The surface this antibody Fv covered on its target, a bacterial HicA-family toxin, ran from an exposed loop across the end of a neighbouring helix, mixing charged side chains with a small hydrophobic patch. All structures and outcomes here were computed by structure prediction, not measured, so real binding may differ.

Target: MMIPKNLSGPELLKILAPFGYEVVRQKGSHIRIKTNRNGSHSETIPNHKPLREGTLHKILKNIADHFGMKKQDLEKLLFDNK

Starting Fv: VH: QVQLVQSGAEVKKPGSSVKVSCKASGGNVVDYNISWVRQAPGQGLEWMGWILDFARKTNYAQKFQGRVIITADESSNTAYMELNSLKSEDTAVYYCAKGPENREGEPPIGSTGALSIWGQGTMVTVSS VL: DIVLTQTPLSLPVSLGDQASISCRSSQSLVDSEGNTYLHWYLQKPGQSPKLLIYKVSNRASGVPDRFSGSGSGTDFTLKISRVEAEDLGVYFCSQRDEDYKLTFGAGTKLELK

Computed backbone of the complex, before any changes:
Amino acid sequence: MMIPKNLSGPELLKILAPFGYEVVRQKGSHIRIKTNRNGSHSETIPNHKPLREGTLHKILKNIADHFGMKKQDLEKLLFDNK
Amino acid sequence: QVQLVQSGAEVKKPGSSVKVSCKASGGNVVDYNISWVRQAPGQGLEWMGWILDFARKTNYAQKFQGRVIITADESSNTAYMELNSLKSEDTAVYYCAKGPENREGEPPIGSTGALSIWGQGTMVTVSS
Amino acid sequence: DIVLTQTPLSLPVSLGDQASISCRSSQSLVDSEGNTYLHWYLQKPGQSPKLLIYKVSNRASGVPDRFSGSGSGTDFTLKISRVEAEDLGVYFCSQRDEDYKLTFGAGTKLELK
């Protein structure tokens, strides 16, 4: 499954909204988001375009761990949702 | 604070199906990873599967793949486990359970597979 | 599937004894990030299981400090430093694998001599 190569932090935030993530703080180049689905989980997303590949994959891994699924399954849900 | 309350005991014939309910209070069932675990009389615990309903994701133990269906209904705040083609070996107490909620600044225990909140159990007896 | 083997299956004790229960997995439980999702439960007669220890050594809320968990890789131990009557029942280990599937050990019955 191909993740968009030129994905921005704000674009990722929009994609994560169905998982209950909302902005709780933004300071400079960092956006802090939080979900209460399956308990509480927060992430910090860099506010740039494009997100570095390593950063994006780490964020997705942490979210997948929170929801108890493989990162690959989360990627399918986020980027193949039609 | 979340509580899980299950439906009452059932007696079933071999070859039939059973659907056990698990009603949540203190939270929305569709937001949680809900597991189903069974225990035959005098035996140990056996995980059957889980659902994360808002994500439309289920995960089944291989032993039950093709026989178990786990669902949830947001309007009634209830999860369900349906087991088909029942055999006498399926006689057991069936539990629904969930992990603890993660808290900020603490290790994320809610996805570790630890089950801290359990329903009271539902006895399903399969006999001719 | 990862198999968890508990020993002993029955552990007779006197109140005040130290008790030790073993759980051995069919393969290492250390995941690709170095985490180990090995947990312990107590089930008293007629009750649902109660979580005691999560991730090898962390006590769940409200669990007395006489309970401790340890181990790594494939070998894990639950210890009770001084057995009390409320500790009697069946102890289960469990694990979560990298596919987010769970398995349980067969249980160890802690009972009075």
């Amino acid at each position: 499954m191909m993740i968009p190569k030129n994905l921005s932090g704000p674009e990722l935030l929009k994609i994560l909204a169905p998982f209950g993530y909302e902005v709780v703080r933004q300071k400079g180049s960092h956006i802090r988001i939080k979900t209460n689905r399956n308990g509480s989980h927060s992430e910090t997303i860099p506010n740039h375009k494009p997100l570095r590949e390593g950063t994006l994959h780490k964020i997705l891994k942490n979210i997948a761990d929170h929801f108890g699924m493989k990162k690959q399954d989360l990627e399918k849900l986020l980027f193949d949702n039609k | 604070q979340v509580q899980l309350v299950q439906s009452g005991a059932e007696v079933k014939k071999p070859g039939s199906s059973v659907k056990v309910s698990c009603k949540a209070s203190g939270g929305n069932v569709v937001d949680y990873n809900i597991s189903w675990v069974r225990q035959a009389p005098g035996q140990g615990l056996e995980w059957m599967g889980w659902i994360l309903d808002f994500a439309r994701k289920t995960n089944y133990a291989q032993k039950f793949q093709g026989r178990v269906i786990i669902t949830a209904d947001e309007s009634s705040n209830t999860a369900y486990m349906e087991l088909n083609s029942l055999k006498s070996e399926d006689t057991a107490v069936y539990y629904c359970a969930k992990g603890p909620e993660n808290r900020e600044g603490e290790p994320p225990i809610g996805s570790t597979g630890a089950l801290s909140i359990w329903g009271q159990g539902t006895m399903v007896t399969v006999s001719s | 599937d990862i198999v968890l083997t508990q020993t002993p299956l029955s552990l007779p004790v006197s109140l005040g004894d130290q008790a030790s229960i073993s759980c051995r997995s069919s393969q290492s439980l250390v995941d690709s990030e170095g985490n180990t999702y090995l947990h312990w439960y107590l089930q008293k007669p007629g009750q649902s299981p109660k979580l005691l220890i999560y991730k090898v050594s962390n006590r769940a809320s409200g669990v007395p400090d006489r309970f401790s968990g340890s181990g790594s890789g494939t070998d894990f131990t639950l210890k009770i430093s001084r057995v009390e009557a409320e500790d009697l029942g069946v102890y289960f280990c469990s694990q979560r694998d990298e596919d987010y599937k769970l398995t349980f050990g067969a249980g160890t019955k802690l009972e009075l001599k």

Binder residues are marked HC or LC and numbered sequentially along each chain, not by an antibody scheme. Unmarked residues belong to the target. Each variant was built on, and compared with, the best design so far, the baseline.

In HC Asn102Tyr/LC Glu98Thr, the CDR-H3 asparagine had hydrogen-bonded to Ser40 and His66, while the glutamate only grazed Lys70. My guess from the prediction was that binding stayed about the same, so the baseline stood. The tyrosine rested on Ser40 without those bonds, and the threonine still just brushed Lys70. A new salt bridge from LC Arg96 to Asp65 may have offset the losses.

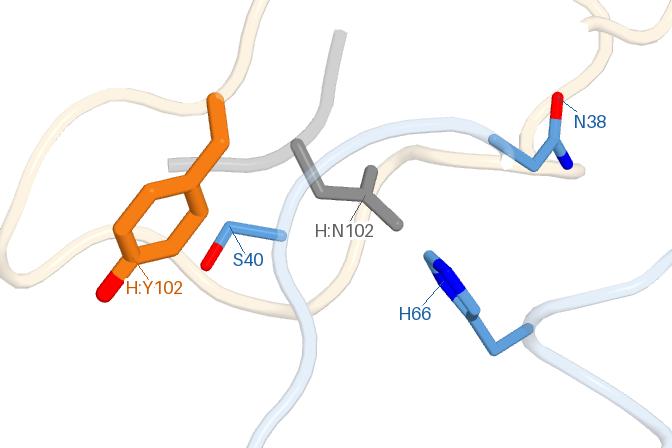
HC Asn102Tyr near Asn38, Ser40 and His66, with the old side chain gray, the new one orange and target residues blue. Here and below, any dashes link polar atoms that lie close in one sampled model; some don't hold up in repeat predictions, and the text doesn't count them.

HC Ser111Asp/LC Tyr100Gln replaced a serine that bonded to the Asp65 backbone and a CDR-L3 tyrosine that bonded to Asp65 and lay across Gly68, Met69 and Lys70. Binding-wise, the variant was predicted to be impaired and was dropped. The aspartate touched only Gly68 and the glutamine only Lys70. Losing the ring's coverage and putting an acid near Asp65 could each have hurt.

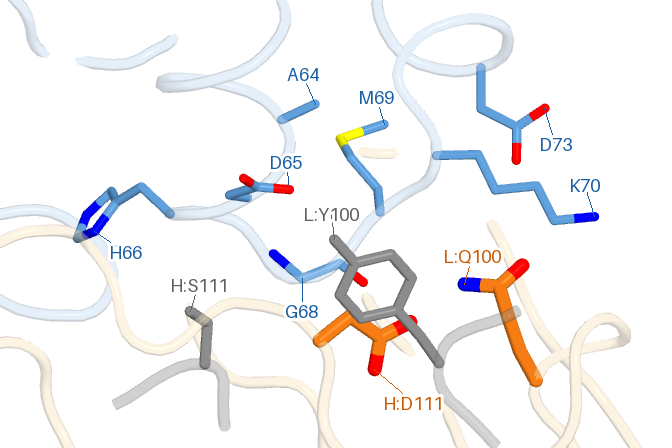
HC Ser111Asp/LC Tyr100Gln with Asp65, His66, Gly68, Met69 and Lys70.

Two changes were made to CDR-H2, HC Ala55Tyr/Lys57His, where the alanine had touched Phe19 and the lysine had paired with Asp73. The modelled outcome was a decline in binding. The tyrosine reached Pro18, Phe19 and Leu77, and the histidine also met Leu77. That extra packing apparently did not repay the loss of the salt bridge and of hydrogen bonds elsewhere.

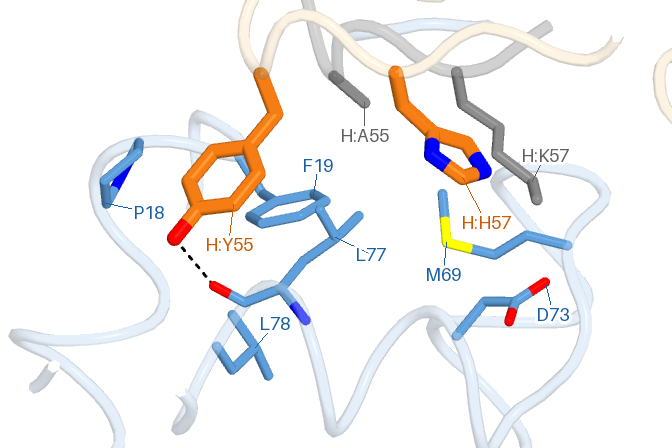
HC Ala55Tyr/Lys57His with Pro18, Phe19, Asp73 and Leu77.

HC Ile109Leu/LC Ala60Phe changed residues in CDR-H3 and CDR-L2 that had no steady target contact. Relative to the baseline, it seemed to favor complex formation in the model, and both changes were carried forward. Neither new residue engaged the target. HC Pro108 came to rest on Asp65 and LC Glu33 paired with Lys61, but these shifts did not really explain the gain.

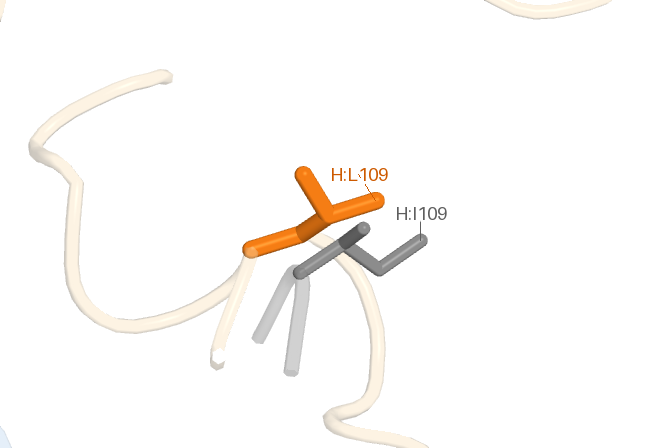
HC Ile109Leu, with no target residue near enough to draw.

HC Ser111Leu/LC Tyr100Phe removed the hydroxyls of a serine now bonded to the backbone of Asp65, His66 and Gly68 and a tyrosine lying on Gly68 through Lys70. With both included, the binder was expected to fall far short of the baseline. It docked differently, with the leucine on Met69 and Leu77 and the phenylalanine on Asp73, Lys76 and Leu77. Leucine may have been too bulky to sit against the helix end.

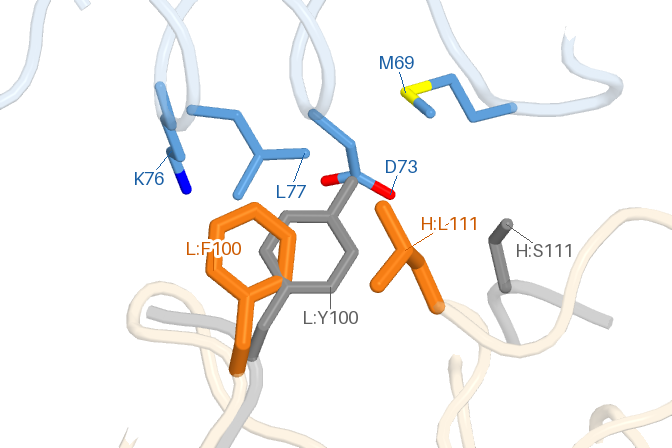
HC Ser111Leu/LC Tyr100Phe near Met69, Asp73, Lys76 and Leu77, with the old binder laid onto the new pose.

HC Phe54Asp/Ala55Phe altered the tip of CDR-H2, where the phenylalanine had nestled among Phe19, Arg37 and Phe67 and the alanine had touched Phe19. What this did to predicted binding was reduce it sharply. No reliable docking emerged. A carboxylate is a poor match for an aromatic patch, and a ring one position along evidently could not stand in.

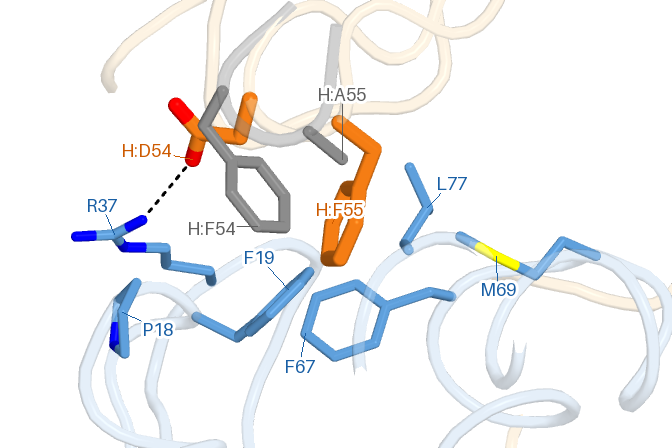
HC Phe54Asp/Ala55Phe with Phe19, Arg37 and Phe67.

In HC Lys57Leu/Asn102Tyr, the lysine had paired with Asp73, and the asparagine had bonded to Asn38, Ser40 and His66. Going by the model, my guess was that binding weakened greatly. The leucine settled on Met69, the tyrosine on Ser40, and HC Glu104 lost its bridges to Arg32 and Lys34. Since that tyrosine had been tolerated before, I suspected the missing lysine, although the baseline and partner change differed.

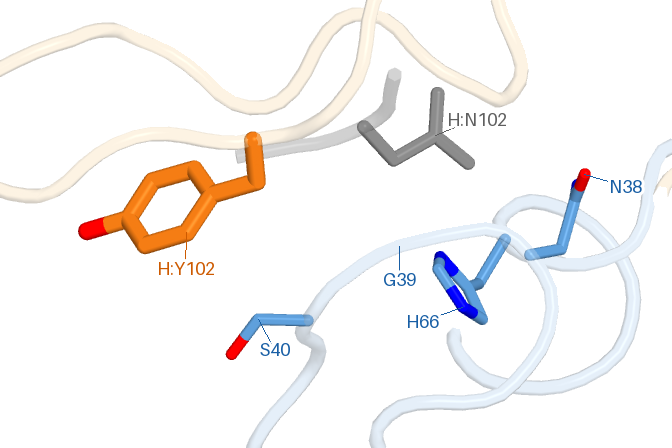
HC Asn102Tyr with Asn38, Gly39, Ser40 and His66.

HC Leu52Val/Phe54Trp resized a leucine that leaned on Phe67 and the phenylalanine that met Phe19, Arg37 and Phe67. The variant's computed binding was severely impaired. The model could not place the Fv with confidence. Both residues stayed hydrophobic, so shape probably mattered: valine may have been too short, tryptophan too wide, or both.

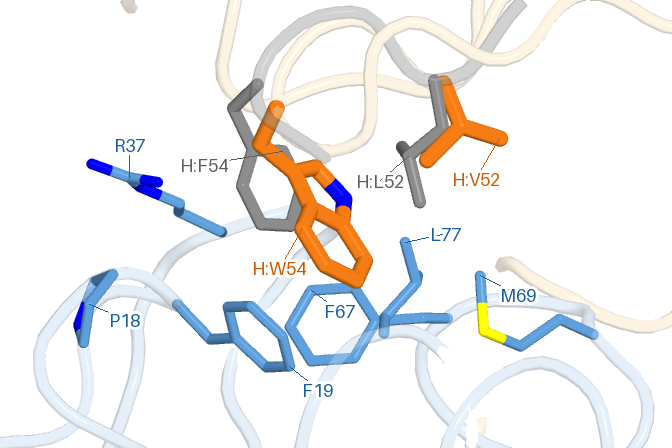
HC Leu52Val/Phe54Trp with Phe19, Arg37 and Phe67.

CDR-H3 received HC Asn102Gly/Ser111Gly, removing side chains that had bonded around Asn38 and His66 and along the helix end. The predicted outcome was an improvement, and this became the baseline. HC Gly102 only skimmed Ser40, but HC Gly111 made a main-chain hydrogen bond with His66, and HC Glu101 made one with Ser40. HC Pro108 met His41 and HC Trp50 met Gly68. Glycine's small size and flexibility plausibly let the loop lie closer.

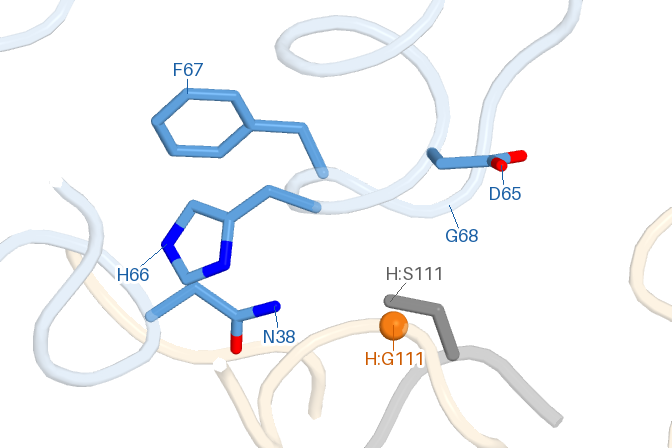
HC Ser111Gly with Asn38, Asp65, His66, Phe67 and Gly68.

HC Gly110His/Gly111Tyr put rings on adjacent glycines, the first barely reaching Asn38 and His66, the second bonded to the His66 backbone. Against the baseline, the model strongly disfavored this complex. The histidine bonded to and packed against His66, but the tyrosine made only glancing contacts, and the main-chain bonds to His66 and Ser40 vanished. The added bulk likely propped the loop away.

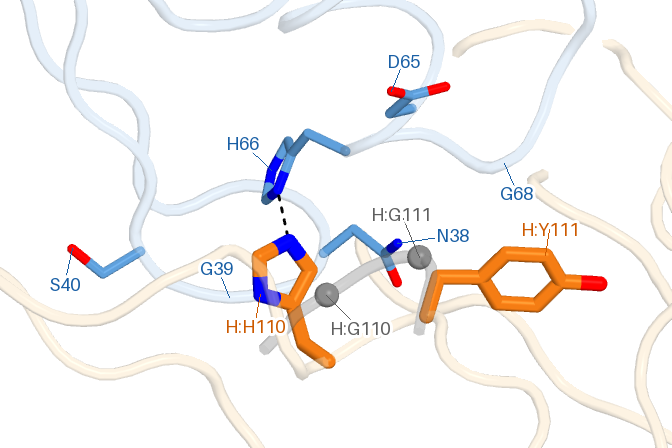
HC Gly110His/Gly111Tyr with Asn38, Ser40, Asp65, His66 and Gly68.

HC Tyr32Arg/LC Tyr37Val replaced a CDR-H1 ring resting on Asn38 and a CDR-L1 ring at the fringe of Asp65. Carrying both, the binder was predicted to trail the baseline badly. The arginine sat near Arg37, the valine made no lasting contact, and the pose shifted, breaking CDR-H1's bonds to Asn38. Repulsion between the arginines was a plausible contributor.

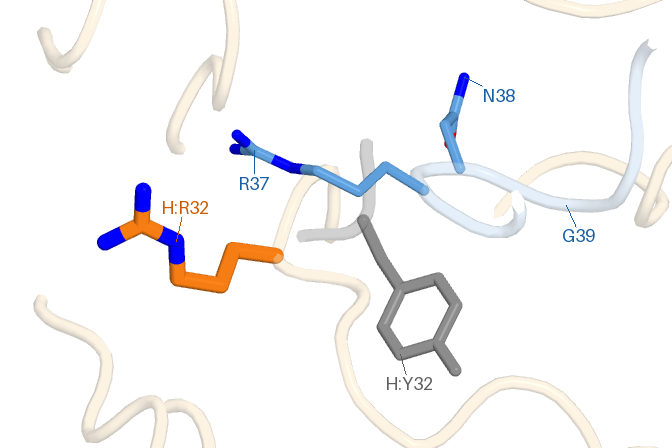
HC Tyr32Arg with Arg37, Asn38 and Gly39.

HC Gly111Met/LC Tyr37Ile changed the glycine bonded to His66 and the same tyrosine near Asp65. Its modelled effect was to reduce binding. The methionine spread over Phe67, Gly68 and Met69, while the isoleucine held no steady contact. The Fv shifted, pulling HC Trp50 and HC Leu52 off their partners, so the methionine seemed to gain contacts at the expense of the overall fit.

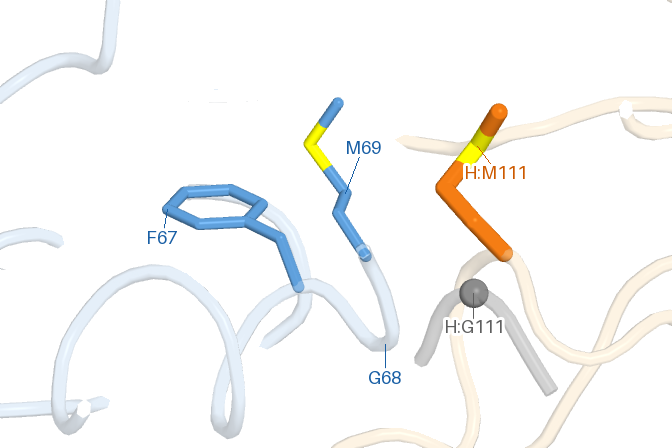
HC Gly111Met near Phe67, Gly68 and Met69, with the old binder laid onto the new pose.

In HC Tyr32Pro/Gly110Ala, the tyrosine had packed against Asn38, and the glycine had lightly touched Asn38 and His66. My reading of the prediction was that binding became much weaker. No trustworthy pose was left to inspect. Proline could have distorted CDR-H1, or even a methyl could have crowded CDR-H3.

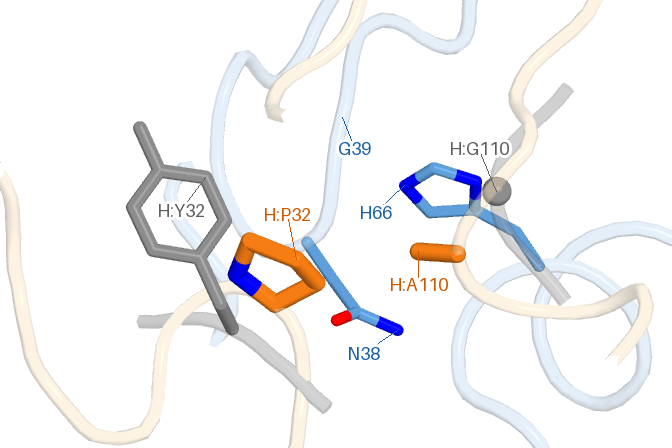
HC Tyr32Pro/Gly110Ala with Asn38, Gly39 and His66.

HC Asp31Leu/LC Tyr100Arg exchanged an aspartate that paired with Arg37 and bonded to the Asn38 backbone, plus the tyrosine spanning Asp65 and Gly68 through Lys70. In binding terms, the variant was predicted to be impaired. The leucine kept the packing and backbone bond but not the charge pair. The arginine bridged to Asp65 and covered much the same stretch, though perhaps less snugly than a rigid ring. HC Glu104 also lost its bridge to Lys34.

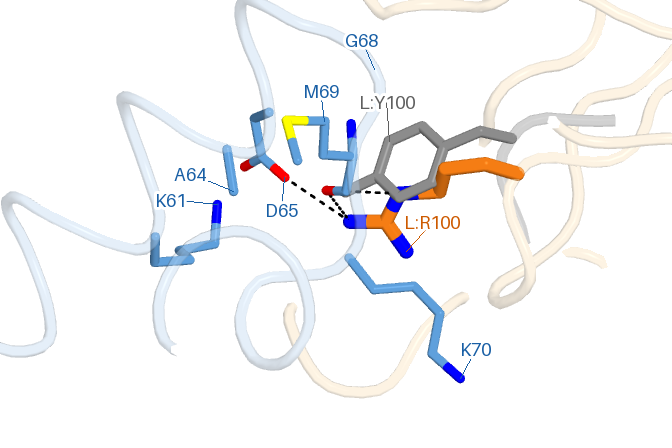
LC Tyr100Arg with Asp65, Gly68, Met69 and Lys70.

The changes HC Asp31Tyr/Gly113Leu involved that same Arg37-paired aspartate and a CDR-H3 glycine with no steady contact. The computed outcome was better binding, and both were kept. The tyrosine lay against Arg37 and preserved the Asn38 backbone bond, while the leucine stayed off the target. Aromatic rings pack well on arginine, but the leucine may instead have helped by steadying its loop. Either way, this salt bridge looked dispensable.

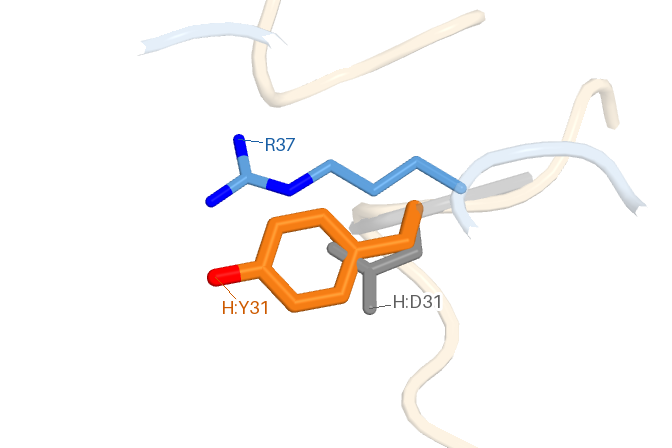
HC Asp31Tyr beside Arg37.

HC Tyr32Phe/LC Tyr100Gln changed the tyrosine on Asn38 and the one spanning Asp65 and Gly68 through Lys70. Compared with the baseline, it appeared to disfavor the modelled complex. The phenylalanine hardly reached Asn38, and HC Phe54 lost Arg37. The glutamine kept the hydrogen bonds to Asp65 and Met69 but no longer packed on Asp65, suggesting that looser packing on either side cost binding.

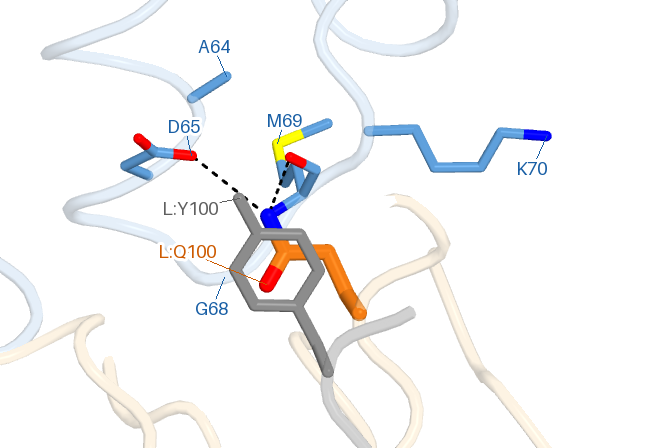
LC Tyr100Gln with Asp65, Gly68, Met69 and Lys70.

The best design overall carried HC Asp31Tyr/Asn102Gly/Ile109Leu/Ser111Gly/Gly113Leu and LC Ala60Phe. It was predicted to bind far better than the start, with a confidently modelled interface.

Final Fv: VH: QVQLVQSGAEVKKPGSSVKVSCKASGGNVVYYNISWVRQAPGQGLEWMGWILDFARKTNYAQKFQGRVIITADESSNTAYMELNSLKSEDTAVYYCAKGPEGREGEPPLGGTLALSIWGQGTMVTVSS VL: DIVLTQTPLSLPVSLGDQASISCRSSQSLVDSEGNTYLHWYLQKPGQSPKLLIYKVSNRFSGVPDRFSGSGSGTDFTLKISRVEAEDLGVYFCSQRDEDYKLTFGAGTKLELK

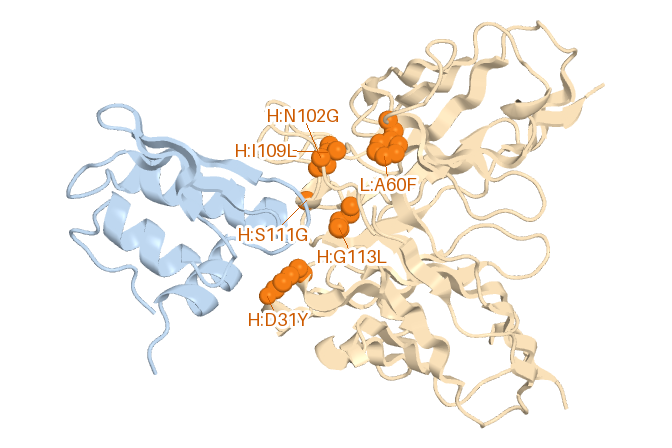
The final complex, with the target pale blue, the binder pale orange and the changed side chains as orange spheres.

Because changes came in pairs, what the predictions favored at any single position remains an inference. On the Phe19/Phe67 patch, they favored HC Leu52 and HC Phe54 at their original sizes. Along Arg37 and Asn38, they favored tyrosines at HC 31 and 32, with CDR-H1's backbone bonds intact. CDR-H3 did best with glycines at HC 102, 110 and 111, its main chain meeting Asn38, Ser40 and His66. LC Tyr100 was the preferred cover for Asp65 and Gly68 through Lys70, with LC Tyr37 also bonding to Asp65. Complementary charges completed the site: HC Lys57 with Asp73, HC Glu104 with Lys34, LC Arg96 with Asp65 and LC Asp99 with Lys70.

The predictions argued against bulk at HC 110 and 111, a charged or oversized residue at HC 54, arginine or proline at HC 32, and giving up HC Lys57 or LC Tyr100. They favored a close backbone fit over extra side-chain contacts that disturbed the pose.